# Side-chain swaps in a nanobody against an AA1-like protein

The target was an AA1-like domain-containing protein from the fungal order Sordariales.

Target sequence: MPSHLNHLLLISITLLHITYASSPPTWTFTAYPLPSCASEPTISLNGTGEVECTETAQQMRSYRFSATTETATNWSYSVRLYDQKECLYLSMIHDERDGECQGVGFWSWNVFGFER

The site centred on a strand from S44 to G47 and the loop from T48 to C53, together with strand residues W27, T54 and W109.

Starting nanobody (VHH): QVQLQESGGGLVQAGGSLRLSCAASGSTSSIKSMGWYRQAPGKEREFVAGITSDGSTNYADSVKGRFTISRDNAKNTVYLQMNSLKPEDTAVYYCAVSTVDLTVVLLGARGLYQYWGQGTQVTVSS

Co-folded model of the target and the binder:
């Protein structure tokens, strides 16, 4: 007869494994046509994973970015902001001041993953 | 990882209809937005239709009124119903999936789609 302890232990290990190997990290990105994150953003996105070069419909002048970090791998995300369309002429790489408004002019951006 | 399998392509006469399907598998809980792109010989890949996580849609002007995108979240499948087909619709059609919760205006932003199918050929004869 299988013991109840063995079933409880398997359930506990499974639950711990599922919890420990949780969802991939997420990020948020907002971008503003005005400096100092003034007015409403024209870009407001939540996602996971990397994002290839994406262009804006007008020049942005400020942004906010934040990302969670996966505990097991220390994996997270950041954003690059480019002076021109087609991700030409890098202006800024987000520097871990998550949630803070940062001023930069840009016409394109991408999201990349890294180990913190 | 998300894997995409397209089906439903083929040869059809002008004025006819086709229905494309794309089934997603793997890490499907991360899927937020889905779309269809197409690439004709000698041309760049272009947006055809997209659908948000809440079911809102957007279309390229060239297909508006003729094509309808829909999704079945229980099956993790996106569809493209193509009616009144023209020879100009001849292309390889690609399914695309985004893990970003896109707005309607951003459904055509190619860089926001991380996973792509291998494509299915649609040929419309005159």

Numbering is sequential along each chain and follows no antibody scheme. Nothing was measured at the bench: all structures and effects on binding were computed.

The nanobody engaged the site through CDR3. Binder T99, D101, G111 and Q114 made hydrogen bonds to the target's backbone, while binder V100, L106 and L112 supplied nonpolar contacts. A script chose the swaps, applying each trial to the best design so far, the incumbent.

## Trial 1: L to Q at position 106

Consider L to Q at position 106, which worsened predicted binding. The leucine had rested against target L45, and with glutamine the binder could not be placed reliably. A polar amide may have been a poorer partner for that nonpolar side chain.

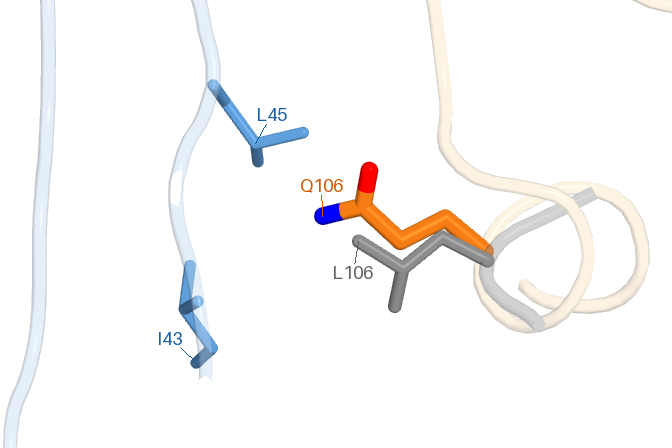
L to Q at position 106, overlaid on the earlier pose, with the old side chain gray, the new one orange and target I43 and L45 blue. Dashes in these pictures mark polar contacts in a single prediction; the discussion ignores those that don't recur across predictions.

## Trial 2: D to Y at position 101

D to Y at position 101 was expected to weaken binding. The aspartate had shared a backbone hydrogen bond with target N46. The tyrosine variant had no dependable pose, so its contacts could not explain the loss.

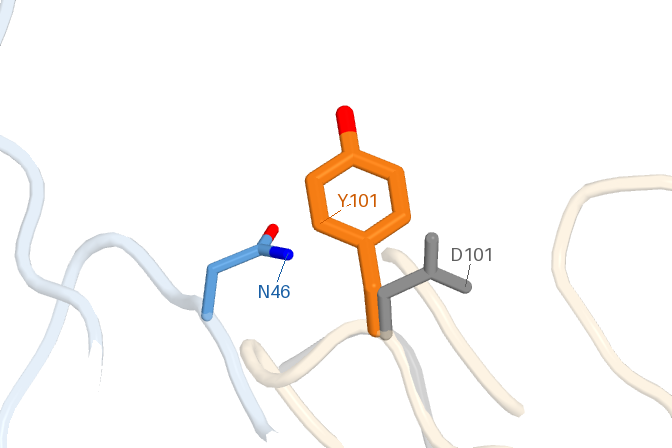
D to Y at position 101, beside target N46.

## Trial 3: D to H at position 101

In the variant with D to H at position 101, the modelled interaction was greatly strengthened, and this became the incumbent. The backbone bond to target N46 persisted, and binder L112 gained contact with target L45. Removing a negative charge may have helped at a site bearing two glutamates, but tyrosine had removed it too, so charge alone was not the explanation.

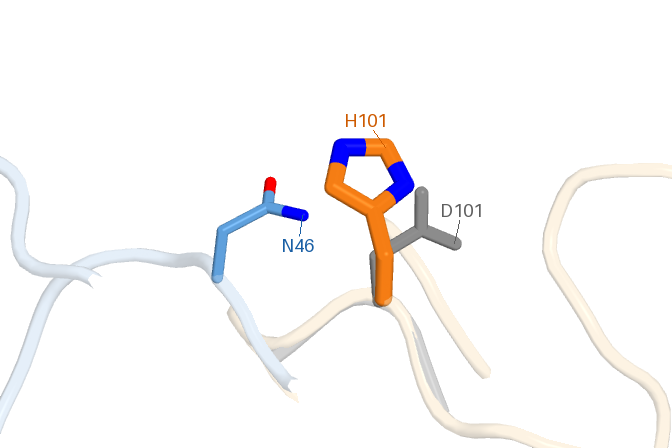
D to H at position 101, beside target N46.

## Trial 4: V to Q at position 100

Under the swap of V to Q at position 100, interaction was predicted to be disfavoured. Valine had lain against target W27 and L45, whereas glutamine touched target N46 and hydrogen-bonded to its backbone. The pose shifted: binder T99 lost its hold on target T48, while binder L106, A109 and G111 picked up target T54, V51 and T48, respectively. These gains apparently did not repay the losses.

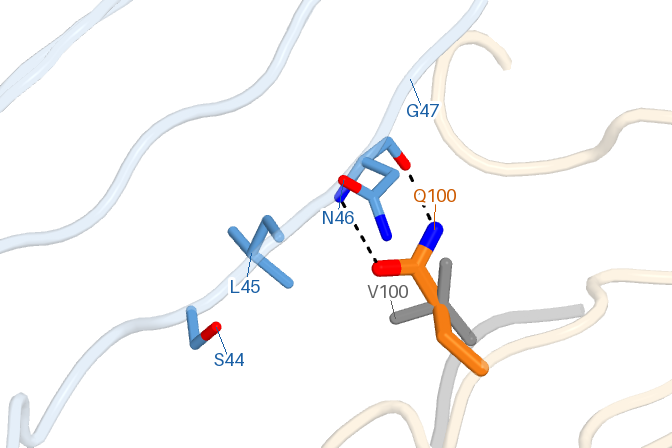
V to Q at position 100, with the old binder overlaid on the new pose near target S44 to G47.

## Trial 5: V to M at position 100

With V to M at position 100, the binder was expected to bind less tightly. Methionine kept target W27 but exchanged L45 for G47, and binder T99 again lost its bonds and packing with target T48. Nonpolar character seemed insufficient here. Both longer side chains disturbed the neighbouring residue, suggesting that valine's compact shape mattered.

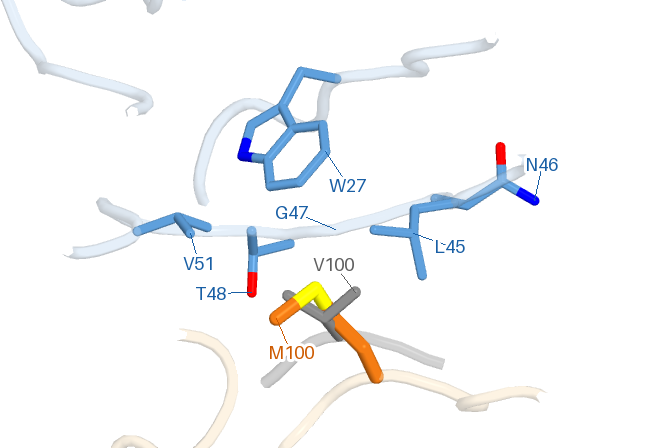
V to M at position 100, among target W27, L45, G47 and T48.

## Trial 6: H to E at position 101

H to E at position 101 versus the incumbent: weaker predicted binding. Both residues made the same backbone bond to target N46, so the contacts left the difference unexplained. Histidine had now outperformed both acidic residues, consistent with a cost for negative charge here.

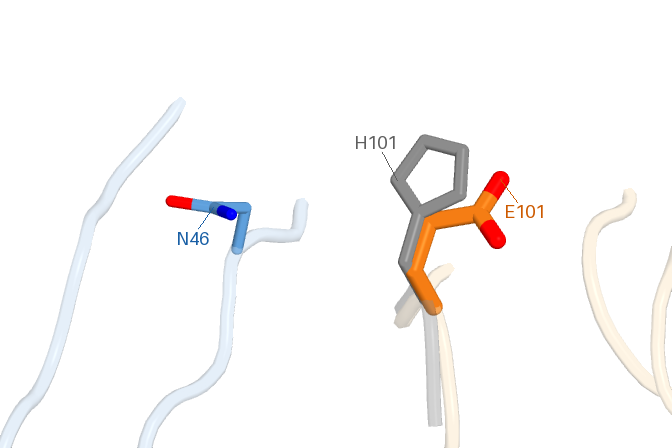
H to E at position 101, beside target N46.

## Trial 7: L to Q at position 112

Consider L to Q at position 112, which sharply worsened computed binding. Leucine had nestled among target L45, V51, T54 and W109, and the variant had no trustworthy placement. This largely hydrophobic patch probably offered an amide little in return for shedding its water.

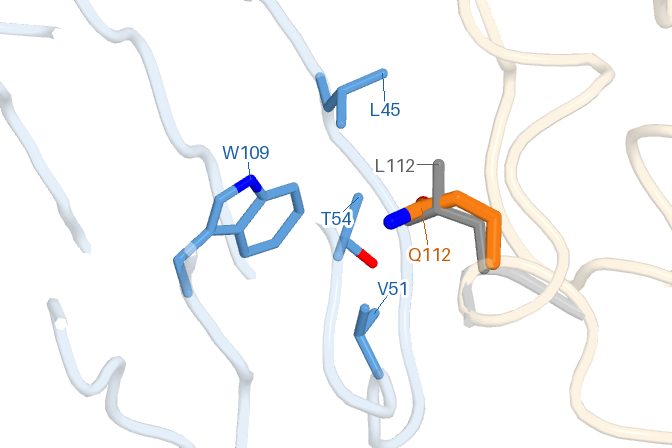
L to Q at position 112, overlaid on the earlier pose with target L45, V51, T54 and W109.

## Trial 8: T to S at position 99 and G to N at position 111

T to S at position 99 with G to N at position 111 was expected to weaken binding greatly. The original residues had paired backbone to backbone with target T48 and E52, respectively, and the variant's pose was uncertain. Serine removed a methyl group and asparagine added bulk, but their effects could not be separated.

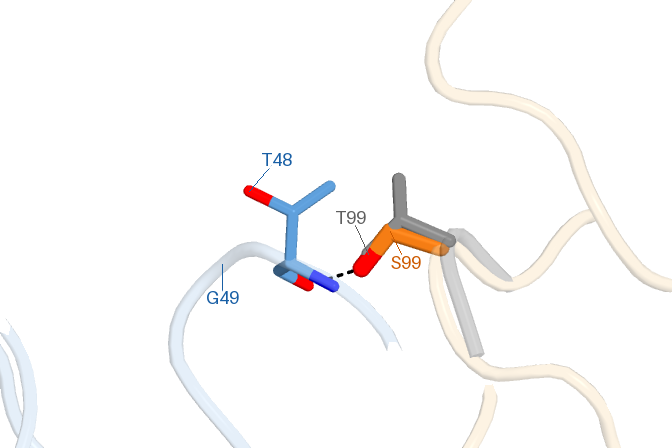
T to S at position 99, near target T48 and G49.

## Trial 9: T to Y at position 99

In the variant with T to Y at position 99, the predicted interaction was strengthened, and the swap joined H101 in the incumbent. Tyrosine kept the backbone pairing and packing with target T48 but gave up threonine's additional bond to that backbone. Binder Q114 gained a bond there, which may have compensated while the ring supplied a broad packing surface.

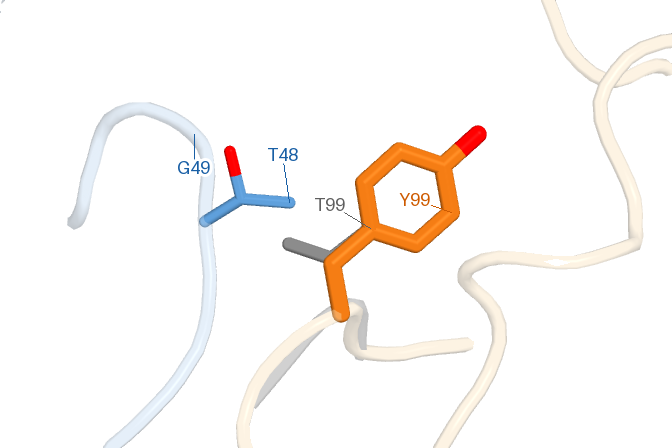
T to Y at position 99, near target T48 and G49.

## Trial 10: L to M at position 102 and G to P at position 108

With L to M at position 102 and G to P at position 108, the binder was expected to bind more tightly, and both swaps were carried forward. Residue 102 only grazed target L45 before and after, residue 108 had no consistent target contact, and binder L112 lost target T54. The contacts did not explain the gain. Proline may have stiffened CDR3, though neither swap was tested alone.

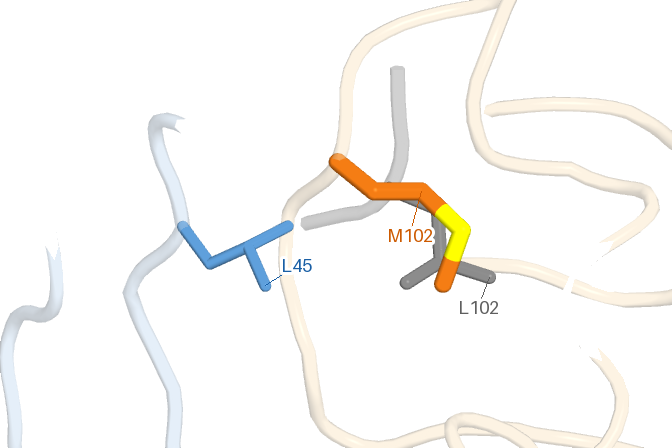
L to M at position 102, near target L45.

## Trial 11: G to R at position 111

G to R at position 111 versus the incumbent: far weaker modelled binding. Arginine lay against target E52 and C53 and formed a salt bridge with E52. However, the backbone bond to E52 disappeared, and binder L112 lost target V51. An ion pair appeared to be a poor trade for the close backbone approach that glycine allowed.

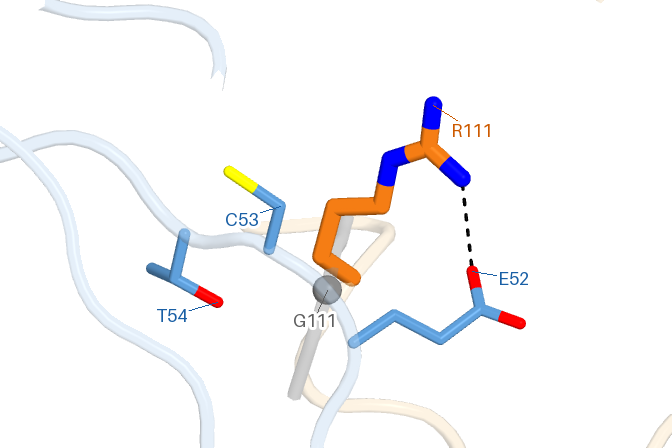
G to R at position 111, beside target E52, C53 and T54.

## Trial 12: L to Q at position 106 and L to F at position 112

Under L to Q at position 106 plus L to F at position 112, the computed interaction was strongly disfavoured. Residue 106 left target L45 for a bond to the backbone of target T42. Phenylalanine merely brushed target L45, V51 and T54, where leucine had packed against L45, V51 and W109.

Binder G111 lost its bond to target E52, although binder M102 gained packing with target L45 and binder T103 paired with target S44. The ring may have fitted the patch poorly, but this trial did not isolate it.

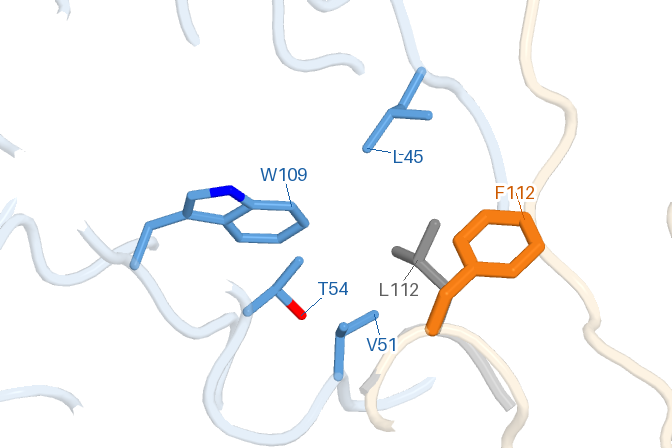
L to F at position 112, among target L45, V51, T54 and W109.

## Trial 13: S to A at position 33 and L to Q at position 106

Consider S to A at position 33 with L to Q at position 106, which left predicted binding about the same. The incumbent stayed. Residue 33, in CDR1, had no lasting target contact in either form, and this time glutamine preserved leucine's packing against target L45. Glutamine thus seemed tolerable in some settings, perhaps when that contact survived.

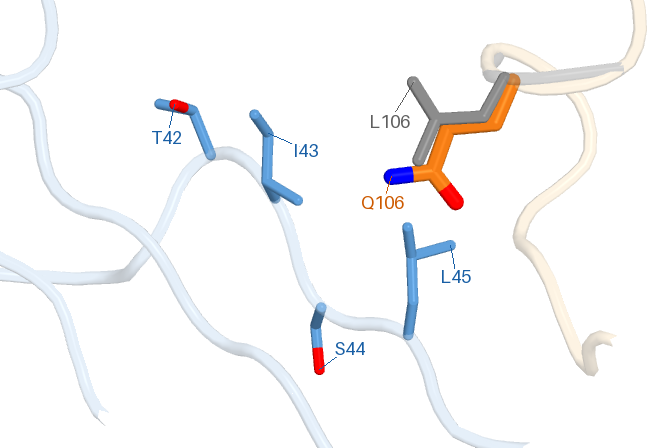
L to Q at position 106, along target T42 to L45.

## Trial 14: Q to L at position 114

Q to L at position 114 was expected to weaken binding severely. Glutamine had hydrogen-bonded to the backbone of target T48 and E50, and no reliable pose emerged without it. A leucine side chain cannot make such bonds, which probably cost the binder an anchor on the target loop.

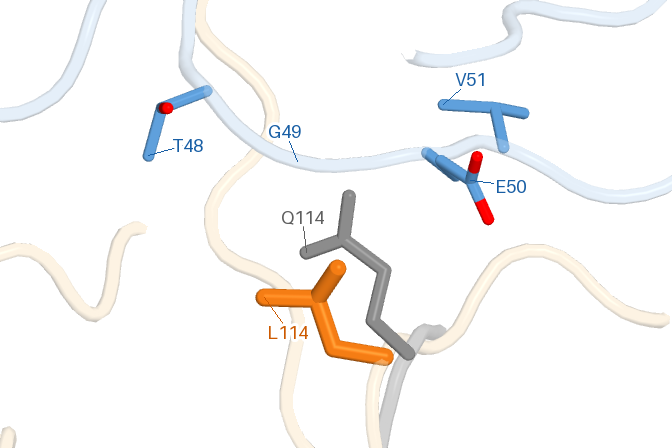
Q to L at position 114, overlaid on the earlier pose with target T48 to V51.

## Trial 15: G to Y at position 111

In the variant with G to Y at position 111, the modelled interaction was greatly weakened. Glycine had paired with the backbone of target E52, whereas the variant could not be positioned with confidence. There was probably no room for a ring where the chains met so closely.

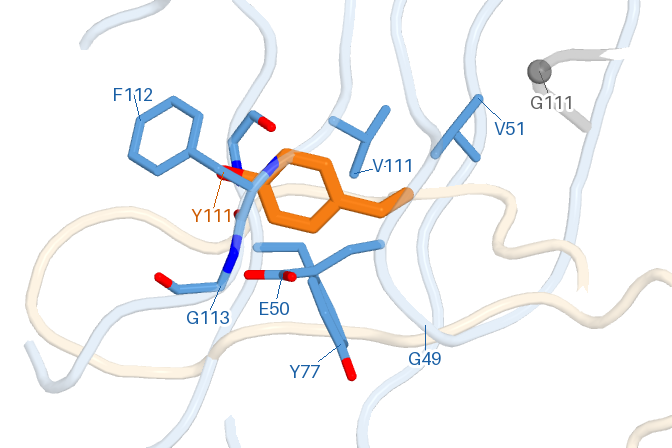
G to Y at position 111, overlaid on the earlier pose with target G49 to V51, Y77, S78 and V111 to G113.

## Trial 16: S to I at position 30 and L to Q at position 106

Under S to I at position 30 plus L to Q at position 106, interaction was predicted to be heavily disfavoured. Residue 30, in CDR1, made no persistent target contact either way. Glutamine lost target L45 and only skimmed T42 and I43. Binder Y99 also lost its backbone bond to target T48, and binder L112 lost target V51. This wider loosening could not be assigned to either swap alone.

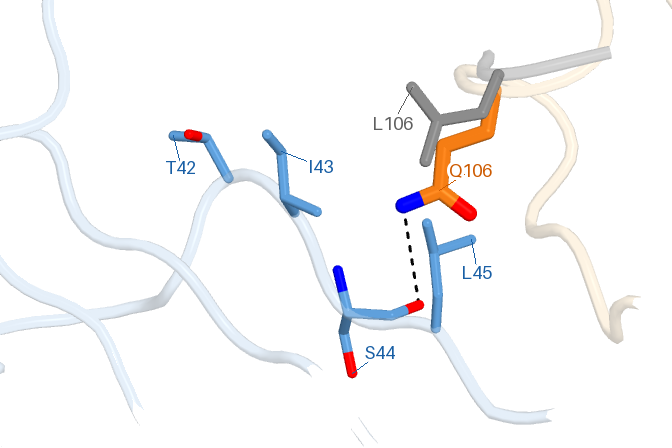
L to Q at position 106, along target T42 to L45.

## Trial 17: G to T at position 111

With G to T at position 111, the binder was expected to bind far less tightly. Threonine touched target E52 and C53 and hydrogen-bonded to target T54, while binder M102 gained packing with target L45. As with arginine, the backbone bond to target E52 was lost, suggesting that even a modest side chain obstructed it.

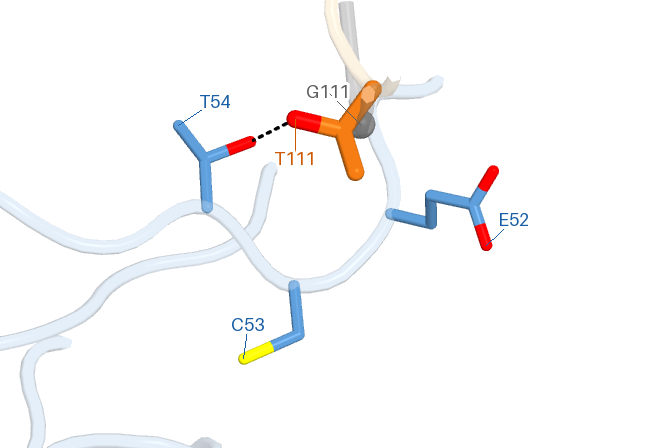
G to T at position 111, beside target E52, C53 and T54.

## The best design

The incumbent from trial 10 was the best overall, with far better predicted binding than the start. It carried T to Y at position 99, D to H at position 101, L to M at position 102 and G to P at position 108, and its interface was modelled with confidence.

Final sequence: QVQLQESGGGLVQAGGSLRLSCAASGSTSSIKSMGWYRQAPGKEREFVAGITSDGSTNYADSVKGRFTISRDNAKNTVYLQMNSLKPEDTAVYYCAVSYVHMTVVLLPARGLYQYWGQGTQVTVSS

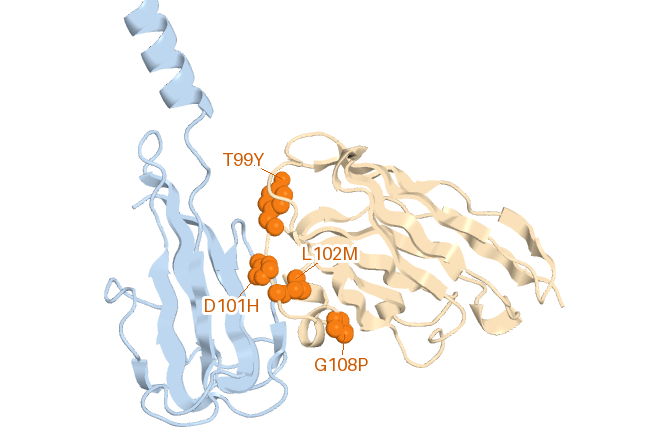
The final complex, with the target pale blue, the binder pale orange and the side chains that differ from the start as orange spheres.

## What this target wants from a binder

The predictions favoured a CDR3 that paired its backbone with the target's, joining binder positions 99, 101 and 111 to target T48, N46 and E52. Tyrosine did best of the residues tried at 99, and histidine at 101, each also packing against its partner in the final design. Position 111 favoured glycine, and position 114 favoured a glutamine able to bond to the backbone of target T48 and E50.

Aliphatic side chains supplied the preferred hydrophobic contacts: a compact valine at 100 against target W27 and L45, and leucine at 112 against target L45, V51 and W109. Leucine at 106 was the more dependable partner for target L45, although glutamine was tolerated once. Binder M102 and P108 were supported only as a pair.

The predictions argued against side chains at 111, longer residues at 100, acidic residues or tyrosine at 101, a polar residue or possibly a bulky ring at 112, and a nonpolar residue at 114. New contacts, even a salt bridge, did not improve predicted binding when they came at the expense of the existing backbone pairing.